Client: How does a nanobody cover a helical surface where greasy side chains lie among lysine, arginine and aspartate, without stranding those charges away from water? The target is a BTB domain-containing protein from Nemorhina.

Target sequence: MHQQFILSRSCELTQASFDALNEMRKQNVLCDVTLLVNNMEIPGHKAVLASYSPYFCAMFTESQQDRIILQGVDPHALKLLIEYLYTSTLEINKENVVDLLTAANLLQLTDVRDACCDYLRTQ

Starting nanobody: QVQLVESGGGLVQAGGSLRLSCAASGFTEPPLLMAWYRQAPGKEREWVAAILVGDGYTKYADSVKGRFTISRDNAKNTVYLQMNSLKPEDTAVYYCYVVSADEYWGQGTQVTVSA

Consultant: It needs to match both kinds of chemistry. All structures and binding effects here are computed, not measured. Numbering runs sequentially along each chain, without an antibody scheme.

Initially, the binder's Leu32 and Leu33 in CDR1 rest against target Leu120, and its framework Trp47 covers target Val98 and Thr102. Binder Asp55, Lys59 and Glu103 form salt bridges with target Lys94, Asp99 and Arg113, respectively. Each mutant is built on and compared with the template, meaning the best design so far.

Client: What does Asp55→Ser/Asp102→Lys do?

Consultant: It is expected to hurt, so the starting design stays the template. Serine gives up the CDR2 salt bridge to target Lys94, while lysine puts a positive charge in CDR3 near target Arg121. Both look electrostatically unfavorable, though the mutant cannot be placed reliably enough to show its contacts.

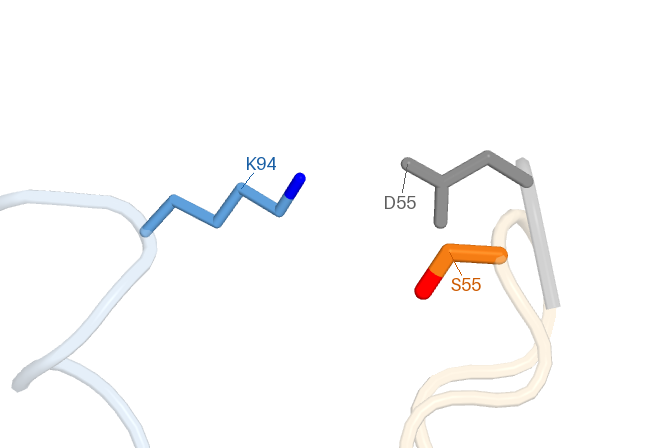
Asp55→Ser beside target Lys94, with the old side chain gray, the new one orange and the target's residues blue. Each close-up shows one of several predicted models, with close polar atoms joined by dashes; the text goes by what most predictions agree on, which may be fewer bonds.

Client: And Leu32→Phe/Asp55→Gln?

Consultant: Predicted binding is weaker. Binder Leu32 lies against target Leu120 and Arg121, where a rigid ring may fit poorly, and glutamine offers target Lys94 no countercharge. The new contacts are uncertain, and either change could be responsible.

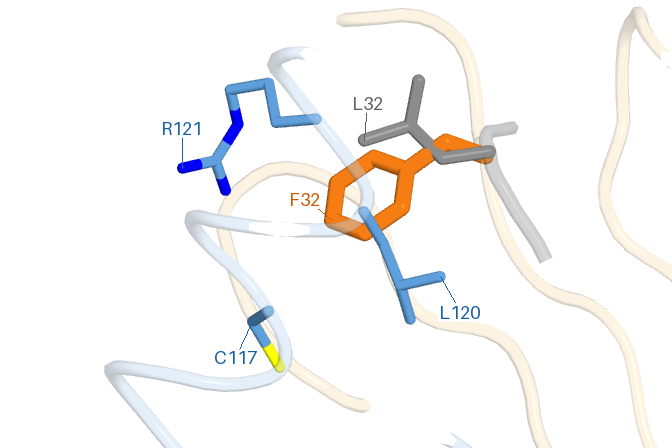
Leu32→Phe with target Cys117, Leu120 and Arg121.

Client: What about Tyr57→Asn/Val99→Leu?

Consultant: The modelled interface improves, and this becomes the template. In CDR3, valine meets only target Cys117, whereas the longer leucine also reaches target Leu101. Binder Leu33 gains contact with that same leucine, and binder Leu52 with target Val98 and Leu120. This fuller hydrophobic cover plausibly outweighs losing binder Tyr57's contact with target Lys94 and binder Ala101's backbone hydrogen bond to target Arg121, though neither change is isolated.

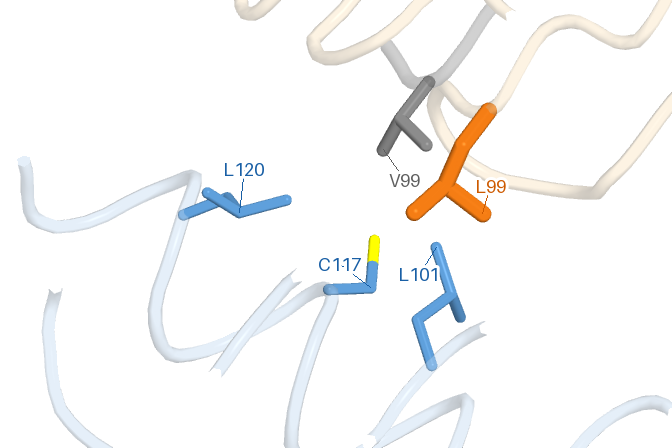
Val99→Leu with target Leu101, Cys117 and Leu120.

Client: How does Tyr97→Phe/Leu99→Phe fare?

Consultant: It is expected to be a weaker binder. Removing the hydroxyl of Tyr97 in CDR3 removes its hydrogen bond to target Asn105, and a ring at binder position 99 may crowd target Leu101 and Cys117. Without a dependable model of the complex, both explanations are tentative.

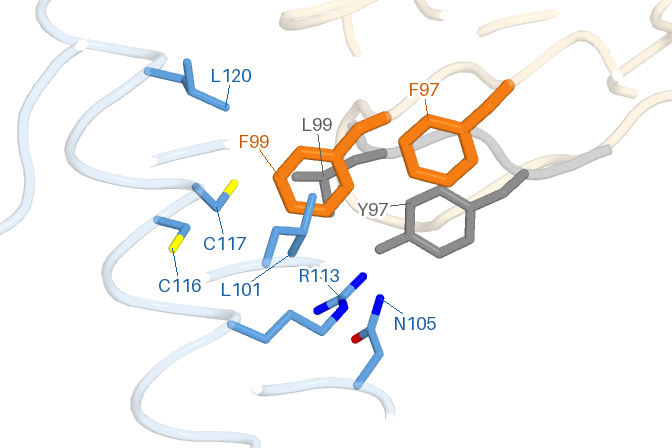
Tyr97→Phe/Leu99→Phe with target residues including Leu101, Asn105 and Cys117.

Client: And Leu52→Ile/Gly54→Ser, both in CDR2?

Consultant: These are expected to enhance affinity, and both join the template. Isoleucine touches target Val98 and Leu120 just as leucine does, while serine grazes target Gln123 where glycine has no lasting contact. The different branching may fit better, or serine may steady the loop, but such similar contacts do not settle why.

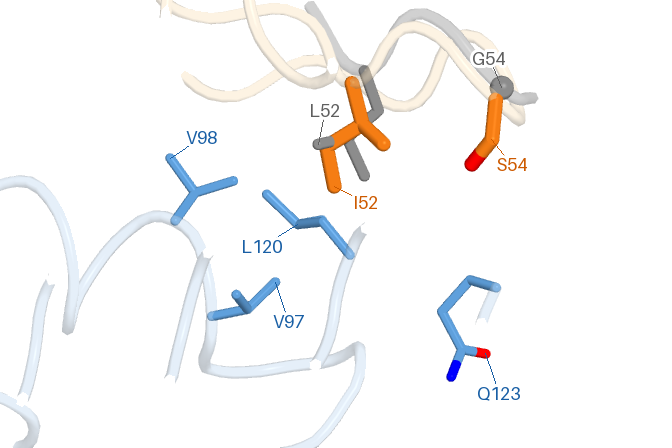
Leu52→Ile/Gly54→Ser with target Val97, Val98, Leu120 and Gln123.

Client: What happens with Tyr97→Trp?

Consultant: Predicted binding is much weaker, and no trustworthy bound arrangement emerges. Tryptophan can donate a hydrogen bond, but from a different place on a larger ring system, so it probably cannot reproduce tyrosine's link to target Asn105.

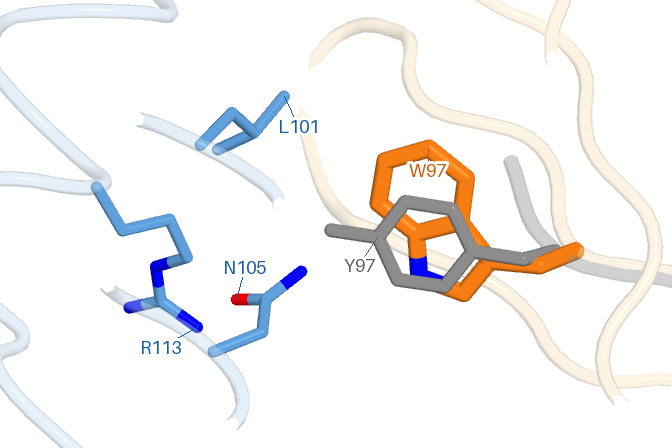
Tyr97→Trp with target Leu101, Asn105 and Arg113.

Client: What of Leu33→Asn/Asn57→Glu?

Consultant: That is expected to hurt badly. Binder Leu33 nestles against target Leu101 and Leu120, where a polar amide would shed water without finding side-chain partners. Binder Asn57 only brushes target Lys94, so I suspect position 33 more, but the changes come together and the mutant's placement is unresolved.

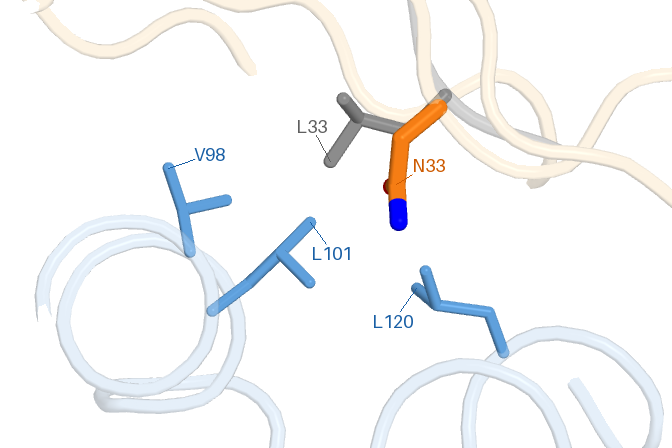
Leu33→Asn, superimposed on the earlier design's pose, with target Val98, Leu101 and Leu120.

Client: And Pro31→Ile?

Consultant: Predicted binding is essentially unchanged, and the template keeps proline. Neither side chain at this CDR1 position makes lasting contact with the target, so isoleucine apparently has nothing there to bury itself against.

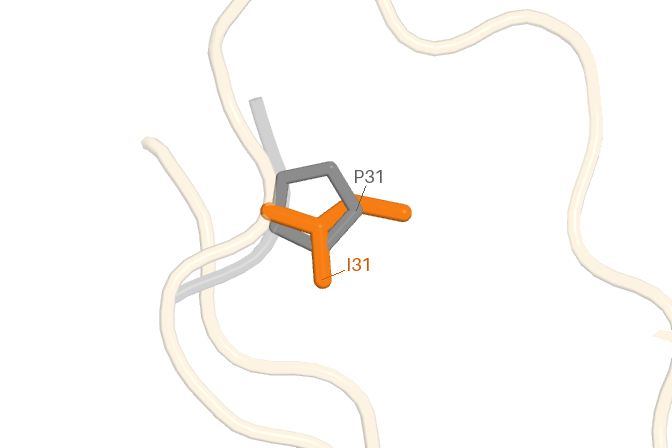
Pro31→Ile, with no target residue near enough to draw.

Client: What does Leu33→Ala do?

Consultant: The modelled interface deteriorates sharply. Leucine spans target Leu101 and Leu120, while alanine just skims the latter. Since this change stands alone and stays nonpolar, it suggests that the position needs reach as well as hydrophobicity.

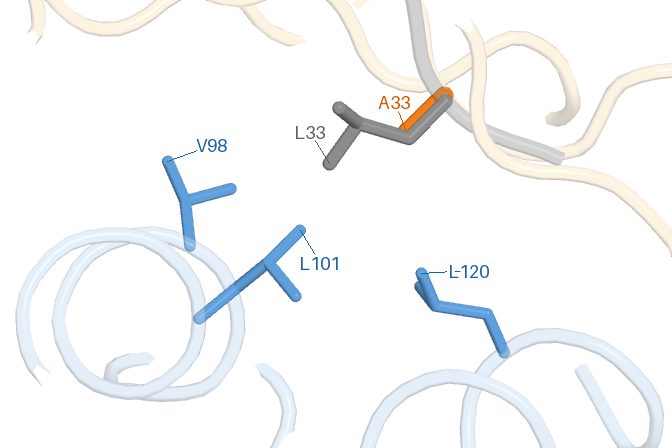
Leu33→Ala with target Val98, Leu101 and Leu120.

Client: How about Asn57→Leu/Leu99→Phe?

Consultant: This is expected to reduce affinity greatly. It puts a greasy group near target Lys94 and again asks a ring to occupy leucine's place against target Leu101 and Cys117. Both mutants with Phe99 lack a credible bound structure, which hints at crowding, although each carries another change.

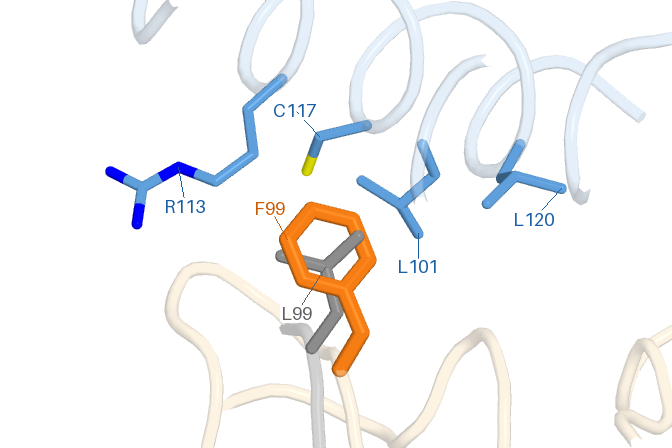
Leu99→Phe with target Leu101, Arg113, Cys117 and Leu120.

Client: And Ile52→Met?

Consultant: The mutant is expected to be a much weaker binder. Isoleucine bridges target Val98 and Leu120, but methionine retains only the valine contact. A compact, branched side chain seems to fill this space better than a flexible, unbranched one.

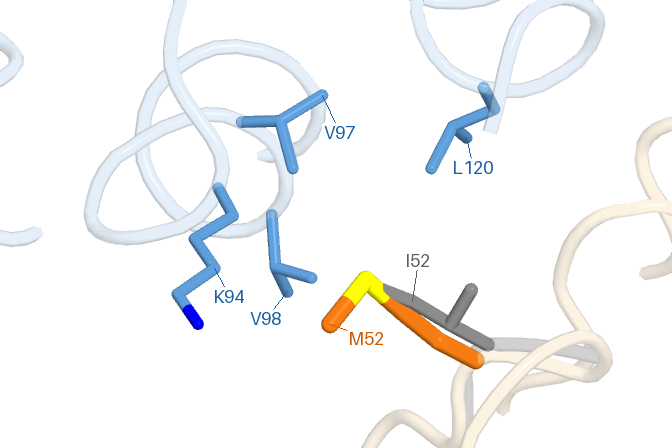
Ile52→Met with target Lys94, Val97, Val98 and Leu120.

Client: What comes of Ala50→Pro/Glu103→Phe?

Consultant: Predicted binding is far weaker. Phenylalanine cannot keep the CDR3 salt bridge to target Arg113. Ala50 in CDR2 has only marginal contact with target Val98, but proline could distort its strand. The mutant's contacts cannot be read with confidence, and either change might account for the loss.

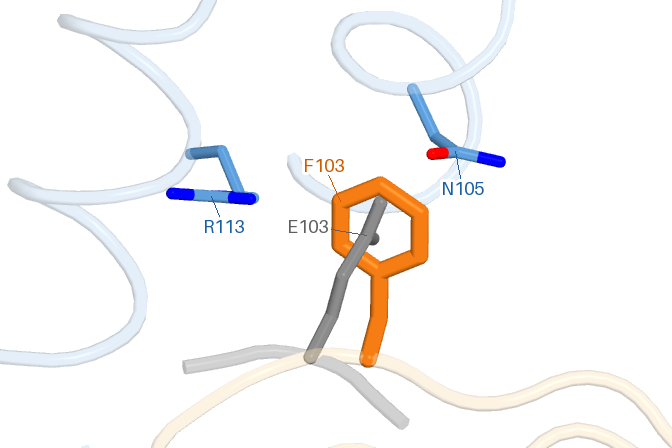
Glu103→Phe with target Asn105 and Arg113.

Client: And Leu32→Asn/Tyr97→Phe?

Consultant: The pair is expected to hurt severely. Asparagine replaces a nonpolar surface lying against target Leu120 and Arg121, and phenylalanine lacks the hydroxyl that bonds to target Asn105. Both losses may matter, but there is no reliable geometry for the mutant.

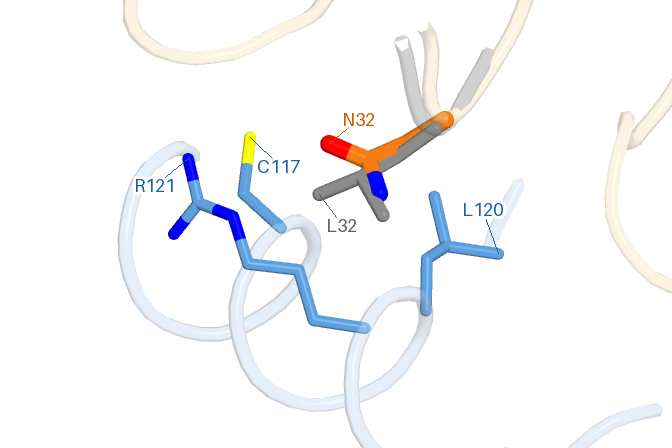
Leu32→Asn with target Cys117, Leu120 and Arg121.

Client: What about Glu103→Asp?

Consultant: It is expected to help, and the template takes it on. Aspartate keeps both the salt bridge and the close contact with target Arg113, while binder Leu99 now touches that arginine too. Shortening the acid by one methylene may let the arginine settle closer to CDR3, with less side-chain freedom lost on binding.

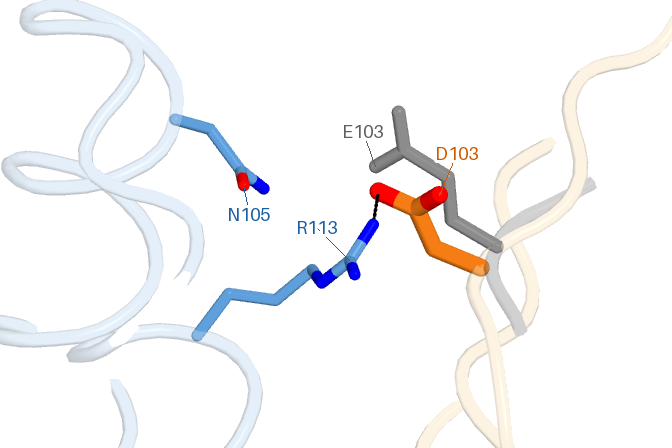
Glu103→Asp with target Asn105 and Arg113.

Client: How does Asp55→Leu/Tyr97→His compare?

Consultant: The modelled interface deteriorates greatly. Leucine trades the salt bridge with target Lys94 for contact with target Gln123, and histidine fails to keep the hydrogen bond to target Asn105. Binder Leu33 also leaves target Leu101, and framework Tyr37 and Glu44 lose hydrogen bonds to target Asn105 and Tyr55, respectively. The original polar pairings may therefore help align the whole binding face.

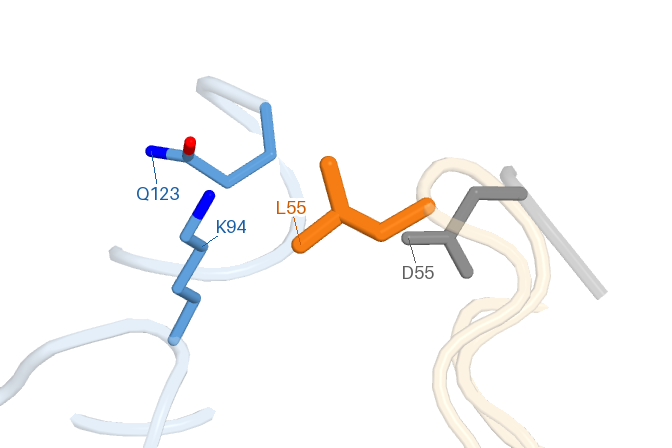
Asp55→Leu with target Lys94 and Gln123.

Client: And Leu99→Val/Asp102→Leu?

Consultant: These are expected to reduce affinity substantially. Valine holds target Cys117 but falls short of target Leu101 and Arg113, and leucine removes the salt bridge that binder Asp102 makes to that arginine in the current template. Binder Leu32 also loses target Cys117. A new backbone hydrogen bond from binder Ser100 to target Arg121 apparently cannot compensate.

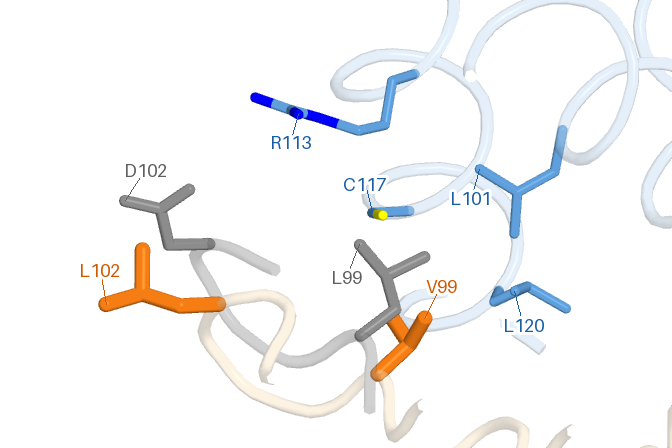
Leu99→Val/Asp102→Leu with target Leu101, Arg113, Cys117 and Leu120.

Client: What does swapping isomers, Ile52→Leu/Leu99→Ile, do?

Consultant: Predicted binding is much weaker. Binder position 52 keeps its partners, but Ile99 misses target Arg113 while retaining target Leu101 and Cys117. Binder Leu32 and Trp47 lose target Cys117 and Val98, respectively, although binder Ser100 and Ala101 gain backbone hydrogen bonds to target Arg121. Moving the branch points seems to reseat the binder, and each change's share is unknown.

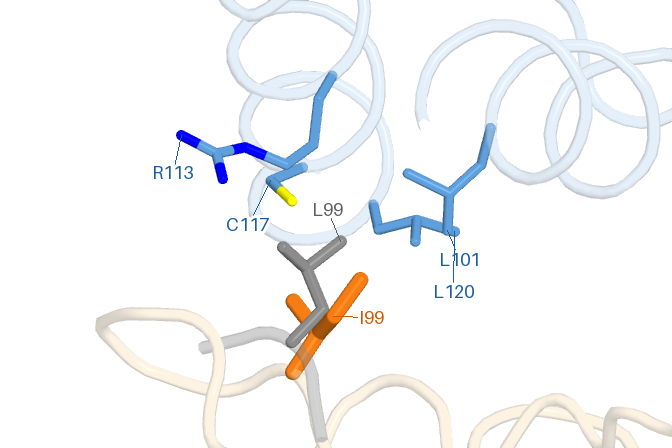
Leu99→Ile with target Leu101, Arg113, Cys117 and Leu120.

Client: What about Leu99→Val/Ser100→Ala?

Consultant: It is expected to be a far weaker binder. Valine again reaches only target Cys117, binder Leu32 loses that cysteine, and binder Asp102 loses its salt bridge to target Arg113. Where binder Ser100 merely brushes target Cys117 and Arg121, the new alanine and its neighbor Ala101 make backbone hydrogen bonds to the latter. The recurring pattern suggests that a beta-branched residue at 99 tips CDR3 away from target Arg113.

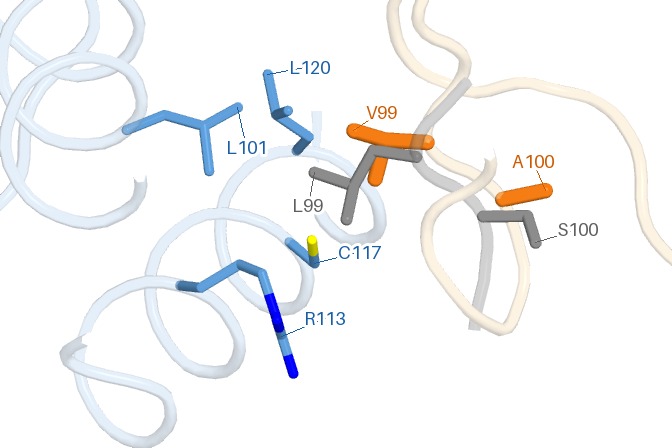
Leu99→Val/Ser100→Ala with target Leu101, Arg113, Cys117 and Leu120.

Client: And Leu32→Ile/Leu33→Ala?

Consultant: This is expected to hurt a great deal. Isoleucine preserves contact with target Cys117, Leu120 and Arg121, but alanine loses target Leu120 and scarcely reaches target Leu101. Framework Tyr37 and Arg45 pick up target Leu106, and the tyrosine bonds to target Thr102's backbone, while binder Glu44 and Trp47 lose their respective links to target Tyr55 and Val98. Given its effect alone, Leu33→Ala is probably explanation enough.

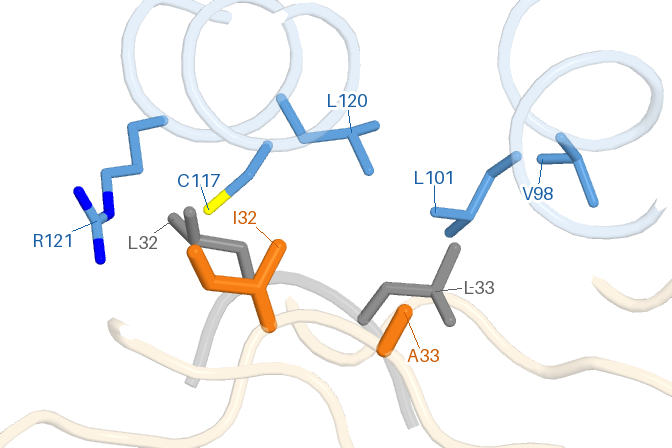
Leu32→Ile/Leu33→Ala with target Val98, Leu101, Cys117, Leu120 and Arg121.

Client: Which design comes out best overall?

Consultant: The template carrying Leu52→Ile/Gly54→Ser/Tyr57→Asn/Val99→Leu/Glu103→Asp. It is expected to be a much stronger binder than the starting design, although confidence in its modelled interface is only moderate.

Its sequence: QVQLVESGGGLVQAGGSLRLSCAASGFTEPPLLMAWYRQAPGKEREWVAAIIVSDGNTKYADSVKGRFTISRDNAKNTVYLQMNSLKPEDTAVYYCYVLSADDYWGQGTQVTVSA

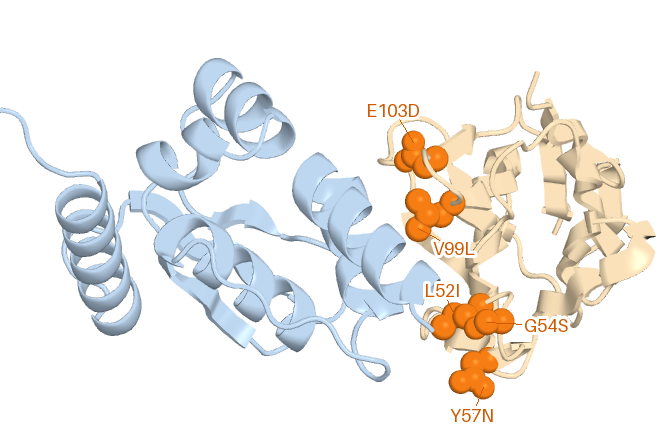
The whole final complex, with the target pale blue, the binder pale orange and side chains that differ from the start as orange spheres.

Client: So what does this target want from a binder?

Consultant: The predictions favor closely fitted aliphatic side chains over target Val98, Leu101, Cys117 and Leu120: leucines at binder positions 32, 33 and 99, and isoleucine at 52. Single changes support this most directly at 33 and 52; the case for 32 and 99 rests on paired changes.

Around that patch, they favor matched polar partners. Binder Tyr97 serves target Asn105, binder Asp55 meets target Lys94, and acids at binder positions 102 and 103 hold target Arg113, with aspartate preferred over glutamate at 103. Binder Tyr37, Glu44, Trp47 and Lys59 also line the interface, though no mutant varies them.

They argue against shrinking binder position 33, methionine at 52 and tryptophan at 97. Less directly, they discourage polar residues at 32 or 33, rings or beta branching at 99, and removing Tyr97's hydroxyl or the paired acids. Extra backbone hydrogen bonds to target Arg121 appear to be a poor trade for the hydrophobic fit and the hold on target Arg113.